# Fitting a helical minibinder to DNA topoisomerase IV

Our target was DNA topoisomerase IV from Flavobacteriales, or possibly one domain of it: MRFILLVLLLSFVSCYETARNCKDYKTGEFYSEVVINDQLFESKFKRTEDLQVETYNNKIDSTKLRWINNCEVIFKTINPKNMAEQKDIHLKILTTTDSSYTFEYSYVGETKKQKGVAYKIK

Our starting binder was a 91-residue miniprotein: NKAEELAKEIYKIIEKMSNKELLKLVKEMIKIGKKLIKEYSKKFSEEDKDELTMAYLALKAAEHDLKLGKGPKKEQVAEAVAAIVLLAALA

Let's begin with the site, which consisted mostly of β-strands. The target offered hydrophobic side chains at Val35, Leu40 and Val117, charges at Glu33, Asp38 and Lys115, and a polar loop, Thr97 to Ser99, near Tyr119. The binder laid helix 3 across this surface, with helix 2 beside target Asp38 and Leu40.

Every structure and outcome here is a computed prediction, untested by experiment. Each design added mutations to the current lead, meaning the best binder so far, initially the starting sequence.

## 1. L57N and A58S

Binder Leu57 rested on target Lys115, Gly116 and Val117, while binder Ala58 grazed target Thr102. Predicted binding by the L57N/A58S variant resembled that of the current lead, so neither mutation was kept. The asparagine lost Lys115 but hydrogen-bonded to the target's Gly116 backbone, perhaps making up for the lost packing. The serine stayed peripheral.

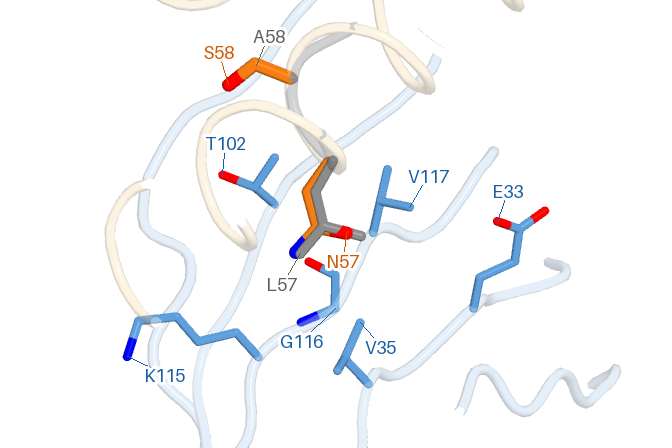
L57N and A58S, with old side chains gray, new ones orange, and target residues, including Thr102 and Gly116, blue. Throughout, dashed lines are the polar contacts of just the one model drawn; the description keeps to bonds found in a majority of the models.

## 2. L57N and H64R

Here L57N came with a mutation of binder His64, which hydrogen-bonded to target Ser99 and leaned on Tyr119. On this prediction, the pair would make binding weaker, and it was dropped. The asparagine behaved as before, while the arginine reached the target's Lys120 backbone but gave up Ser99. Since L57N had seemed tolerable, suspicion fell on H64R.

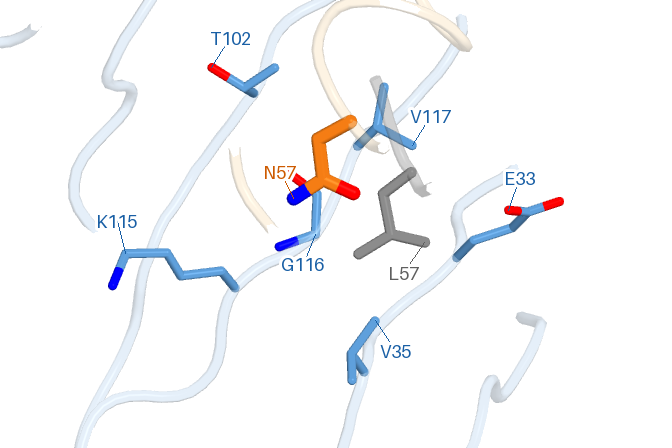
L57N beside target Lys115, Gly116 and Val117.

## 3. D65N and Q76Y

Binder Asp65 hydrogen-bonded to target Thr97 and Ser99, and binder Gln76, on helix 4, just brushed the target. The thing to know about D65N with Q76Y is that it greatly weakened the modelled interaction and was discarded. Yet the asparagine kept both hydrogen bonds, and the tyrosine found no lasting partner. The contacts left this loss unexplained.

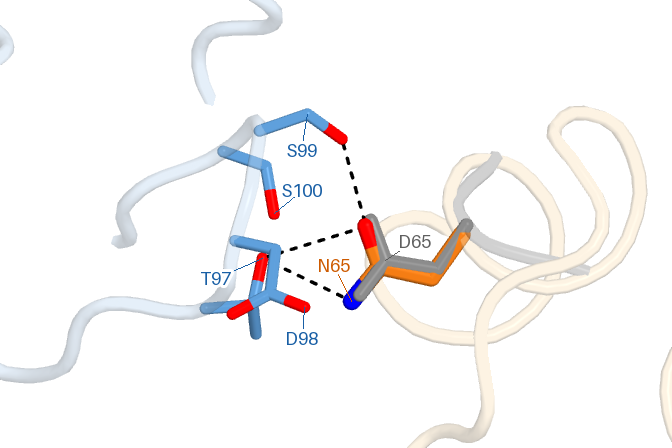
D65N beside target Thr97, Asp98 and Ser99.

## 4. K38L and L57F

Binder Lys38, on helix 2, skimmed target Asp38 and Leu40, while binder Leu57 lay on a single target strand. With K38L and L57F in place, the binder was predicted to bind better, and this design became the current lead.

Notice the phenylalanine's reach. It kept target Lys115, Gly116 and Val117 and added Glu33, Val34, Val35 and Leu40. Binder Leu38 also settled against target Leu40. Broader hydrophobic burial probably helped, though we cannot divide the credit between the mutations.

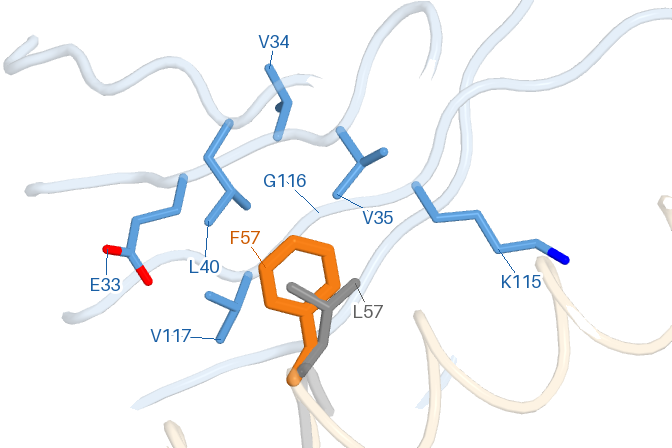
L57F among target Glu33, Val34, Val35, Leu40 and Val117.

## 5. F57W and K60R

Binder Phe57 now spanned several strands, and binder Lys60 formed a salt bridge with target Glu33 while touching Tyr119. When introduced together, F57W and K60R severely impaired predicted binding, so the lead stood. Neither new side chain could be placed reliably. Both were larger, which made crowding a possibility, but only a guess.

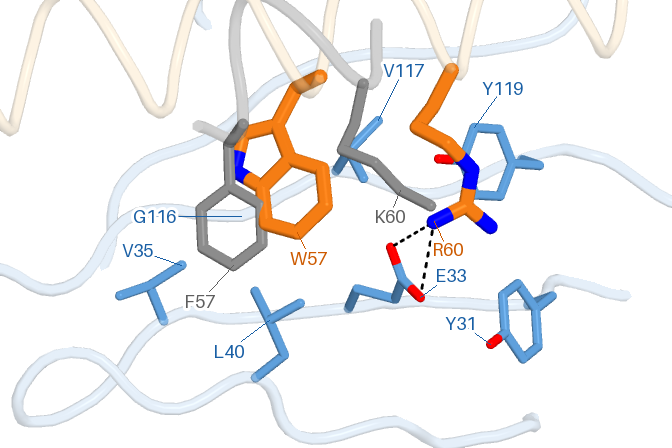
F57W and K60R with target Glu33, Val35, Val117 and Tyr119.

## 6. T53I and A58Q

Binder Thr53 sat against target Val35 and Lys115, whereas binder Ala58 had no consistent partner. Computed binding by the T53I/A58Q variant surpassed that of the current lead, and both mutations were carried forward.

The isoleucine kept the same neighbours, the glutamine lightly touched target Thr95 and Thr102, and binder Ile37 gained contact with target Val35. Trading a hydroxyl for hydrocarbon plausibly suited that valine, although the glutamine, which favors helices, may have contributed.

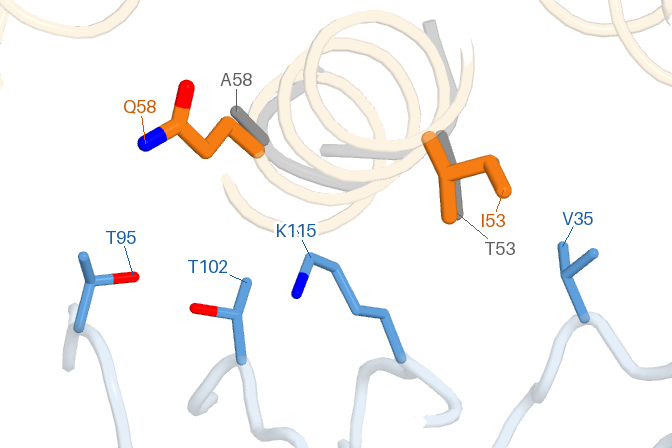
T53I and A58Q with target Val35, Thr95, Thr102 and Lys115.

## 7. L38R and S41Y

Back on helix 2, binder Leu38 touched target Leu40, and binder Ser41 hydrogen-bonded to target Asp38. By this prediction, L38R with S41Y would weaken binding, so neither stayed. The tyrosine bonded to the target's Asn37 backbone instead, the arginine left Leu40, and binder Lys49 lost its salt bridge to target Asp38. Those losses apparently outweighed the gains.

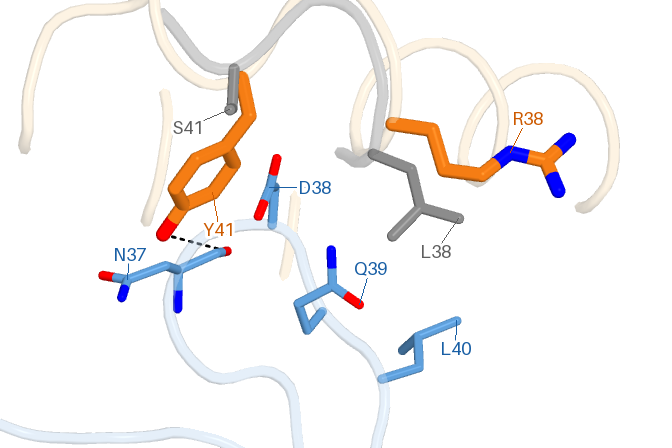
S41Y and L38R beside target Asn37, Asp38 and Leu40.

## 8. S41M and Q58E

This design replaced binder Ser41, the partner of target Asp38, and binder Gln58, at the fringe of target Thr95 and Thr102. The point about this pair is that it weakened the predicted interaction, leaving the lead unchanged. Methionine still touched target Asp38, but without the hydrogen bond. Both replacements for serine had now lost that bond, suggesting it mattered, although the glutamate's charge could also have hurt.

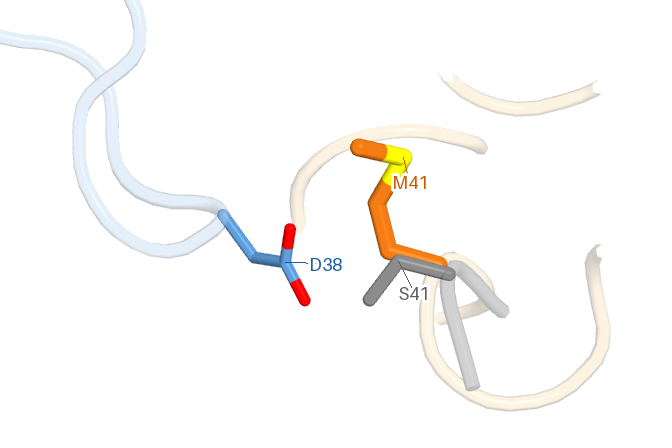
S41M beside target Asp38.

## 9. I37N and H64S

Binder Ile37 lay against target Val35, and binder His64 against target Ser99 and Tyr119. With I37N and H64S in place, the binder was expected to bind far worse, and the design was set aside. The serine kept the histidine's partners, but the asparagine disengaged, and helix 2 lost its packing on target Leu40 and hydrogen bond to Asp38. A loosened helix may have compounded the removal of the histidine ring.

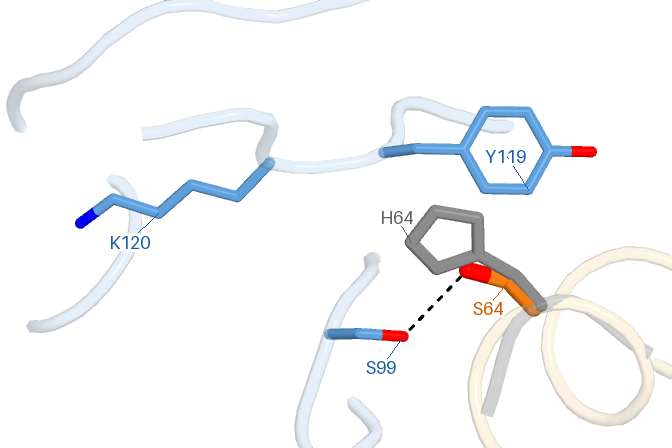
H64S beside target Ser99, Tyr119 and Lys120.

## 10. H64Y and G71K

Binder His64 still linked target Ser99 and Tyr119, while binder Gly71, in a loop, grazed target Asp98. Introduced together, H64Y and G71K improved predicted binding, giving us a new current lead.

The tyrosine lay against target Ser99 and Tyr119 and hydrogen-bonded to the Lys120 backbone. Binder Lys70 gained a hydrogen bond to target Ser99, while binder Asp65 lost those to target Thr97 and Asp98. A ring with a polar tip probably suited this spot, though the new lysine might have attracted target Asp98 despite scant contact.

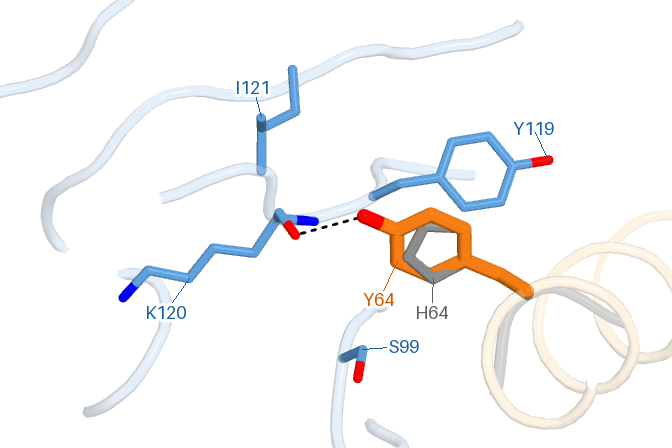
H64Y with target Ser99, Tyr119, Lys120 and Ile121.

## 11. K73R and Q76I

Binder Lys73 only brushed target Thr96, and binder Gln76 made no stable contact. Modelled binding by the K73R/Q76I variant was much like that of the current lead, which was retained. The arginine grazed target Thr18 and the isoleucine engaged nothing, so both positions probably lay too far out to matter much.

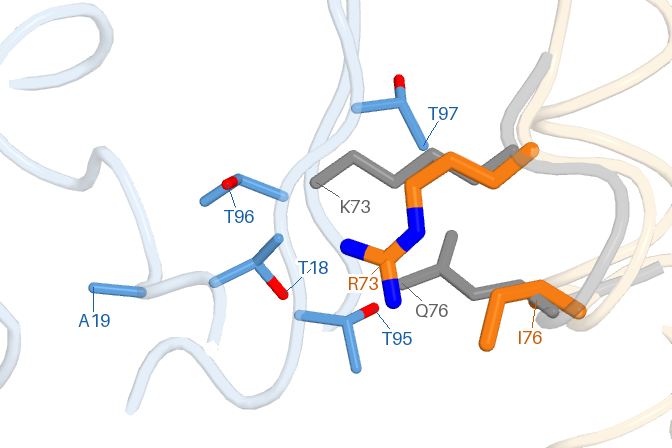
K73R and Q76I with target Thr18, Thr95, Thr96 and Thr97.

## 12. D65Y and Q76T

Binder Asp65 hydrogen-bonded to target Ser99, close to the like charge of target Asp98, while binder Gln76 remained unengaged. On this prediction, D65Y with Q76T would make binding much weaker, and both were rejected.

The threonine made no lasting contact. The tyrosine met target Thr97 and hydrogen-bonded to Asp98, but target Ser99 lost its bonds from binder positions 65 and 70. Disturbing that network may have cost more than relieving the repulsion gained, though this would not explain the D65N result.

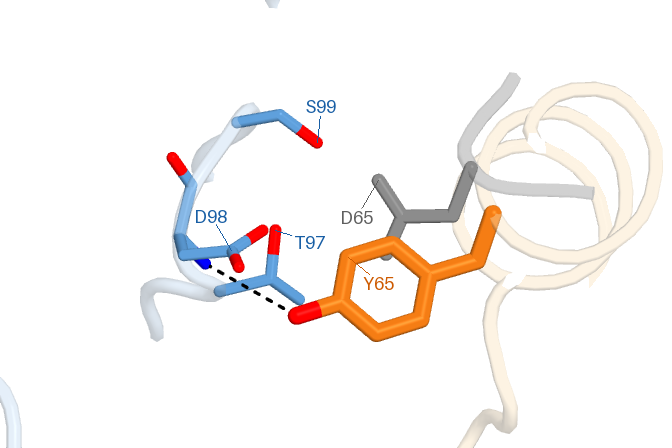
D65Y beside target Thr97, Asp98 and Ser99.

## 13. Y64L and K70Y

Binder Tyr64 hydrogen-bonded to the target's Lys120 backbone, and binder Lys70 to target Ser99. The thing to remember about Y64L with K70Y is that it sharply weakened the computed interaction and was not kept. The leucine still touched target Ser99 and Tyr119, and the new tyrosine met Asp98, but both hydrogen bonds vanished. Packing alone seemed insufficient here.

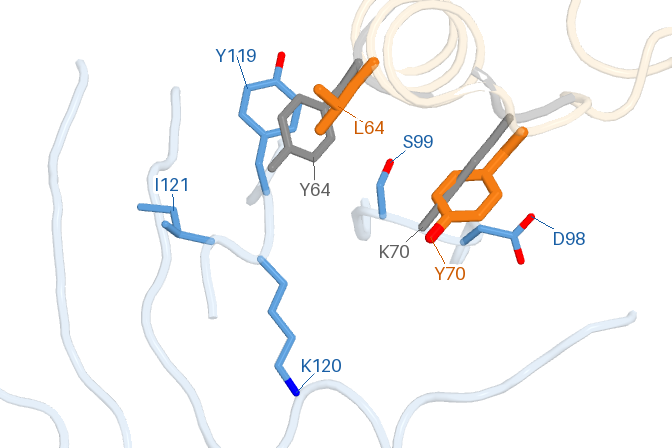
Y64L and K70Y with target Asp98, Ser99, Tyr119 and Lys120.

## 14. F57M and Y64R

Binder Phe57 bridged the target's strands, and binder Tyr64 covered target Ser99 and Tyr119. Carrying F57M and Y64R, the binder was predicted to bind worse, so the lead held. The methionine reached only target Val34, Gly116 and Val117. The arginine kept the bond to target Lys120 but lost Ser99. Flexible chains were probably poor substitutes for flat rings.

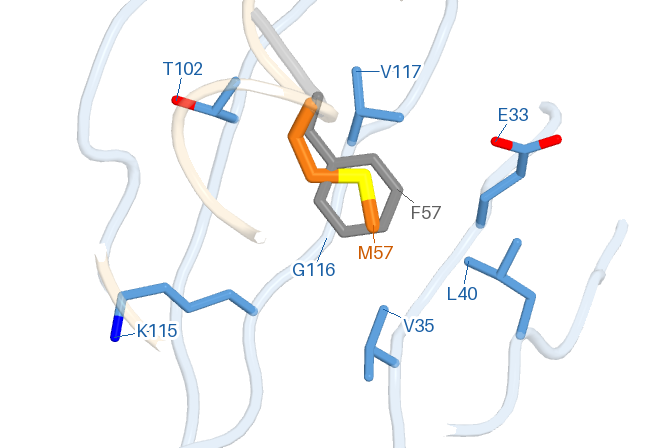
F57M among target Val35, Leu40, Gly116 and Val117.

## 15. A61V and L68N

Binder Ala61 lightly touched target Thr97, Ser100, Val117 and Tyr119, and binder Leu68 skimmed target Ser99. Once introduced, A61V and L68N impaired modelled binding and went no further. The valine gained no firm contact, the asparagine had none, and binder Phe57 lost target Leu40. The branched valine may have nudged helix 3 out of position.

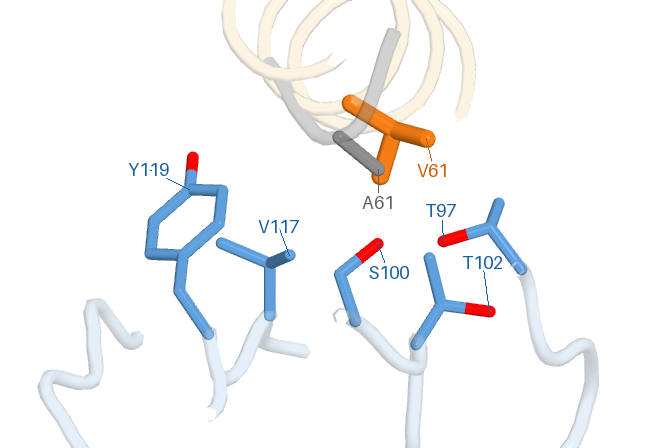
A61V among target Thr97, Ser100, Thr102, Val117 and Tyr119.

## 16. D50Q and A61W

Binder Asp50 by now only grazed target Lys115, while binder Ala61 faced target Val117 and its neighbours. Predicted binding by the D50Q/A61W variant trailed far behind that of the current lead, which stayed. Neither new residue had a dependable modelled position. Taken with the valine result, this suggested little spare room at binder position 61.

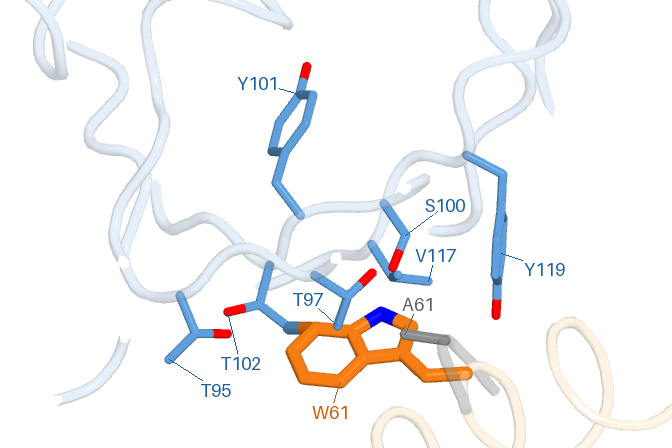
A61W with target Thr97, Ser100, Val117 and Tyr119.

## 17. K34E and F57D

Binder Lys34 rested on target Leu40, and binder Phe57 covered the hydrophobic patch around target Val35. According to the prediction, K34E with F57D would make binding far weaker, and the pair was dropped. The glutamate scarcely reached target Leu40. The aspartate hydrogen-bonded to the target's Gly116 backbone but abandoned much of the patch. Placing a negative charge there, near target Glu33, was probably costly too.

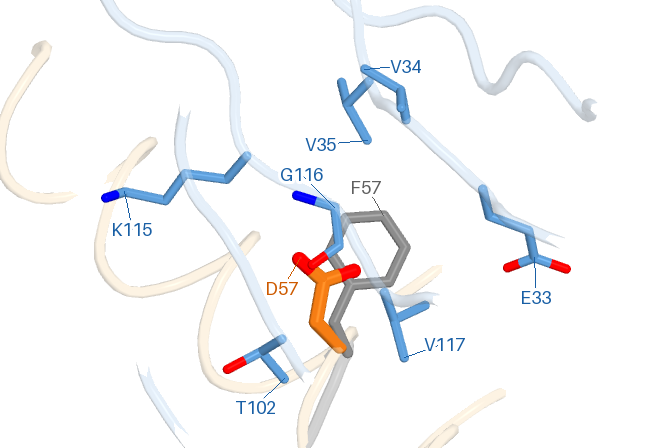
F57D among target Glu33, Val35, Thr102, Gly116 and Val117.

## What this target wants

The best design combined K38L, T53I, L57F, A58Q, H64Y and G71K, and was predicted to bind far better than the start: NKAEELAKEIYKIIEKMSNKELLKLVKEMIKIGKKLILEYSKKFSEEDKDELIMAYFQLKAAEYDLKLGKKPKKEQVAEAVAAIVLLAALA

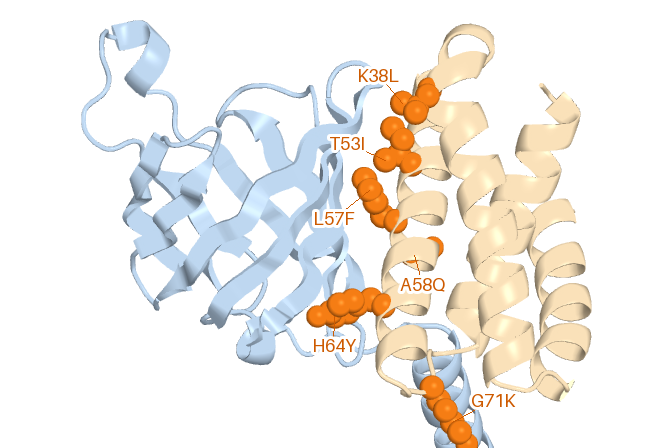
The final complex, with the target pale blue, the binder pale orange, and side chains that differ from the start as orange spheres.

So what should we take away? Because mutations came in pairs, preferences at single positions remain inferences. The predictions favored two aromatic anchors on binder helix 3: Phe57 across target Val35, Leu40 and Val117, and Tyr64 against target Tyr119 with a hydrogen bond to the Lys120 backbone. They also favored hydrophobic support, with binder Ile37 and Ile53 on target Val35 and leucine at binder position 38. Binder Met54 and Tyr56 added packing but were never varied.

Around that core, the favored arrangement was polar. Binder Ser41 and Lys49 held target Asp38, binder Lys60 paired with target Glu33, and binder Asp65 and Lys70 hydrogen-bonded to target Ser99.

As for what to avoid in the binder, the predictions argued against enlarging Ala61 or Ser41, making position 37 polar, replacing Asp65, or removing the ring at 64. At position 57, they favored phenylalanine over a larger ring, a flexible chain or a negative charge.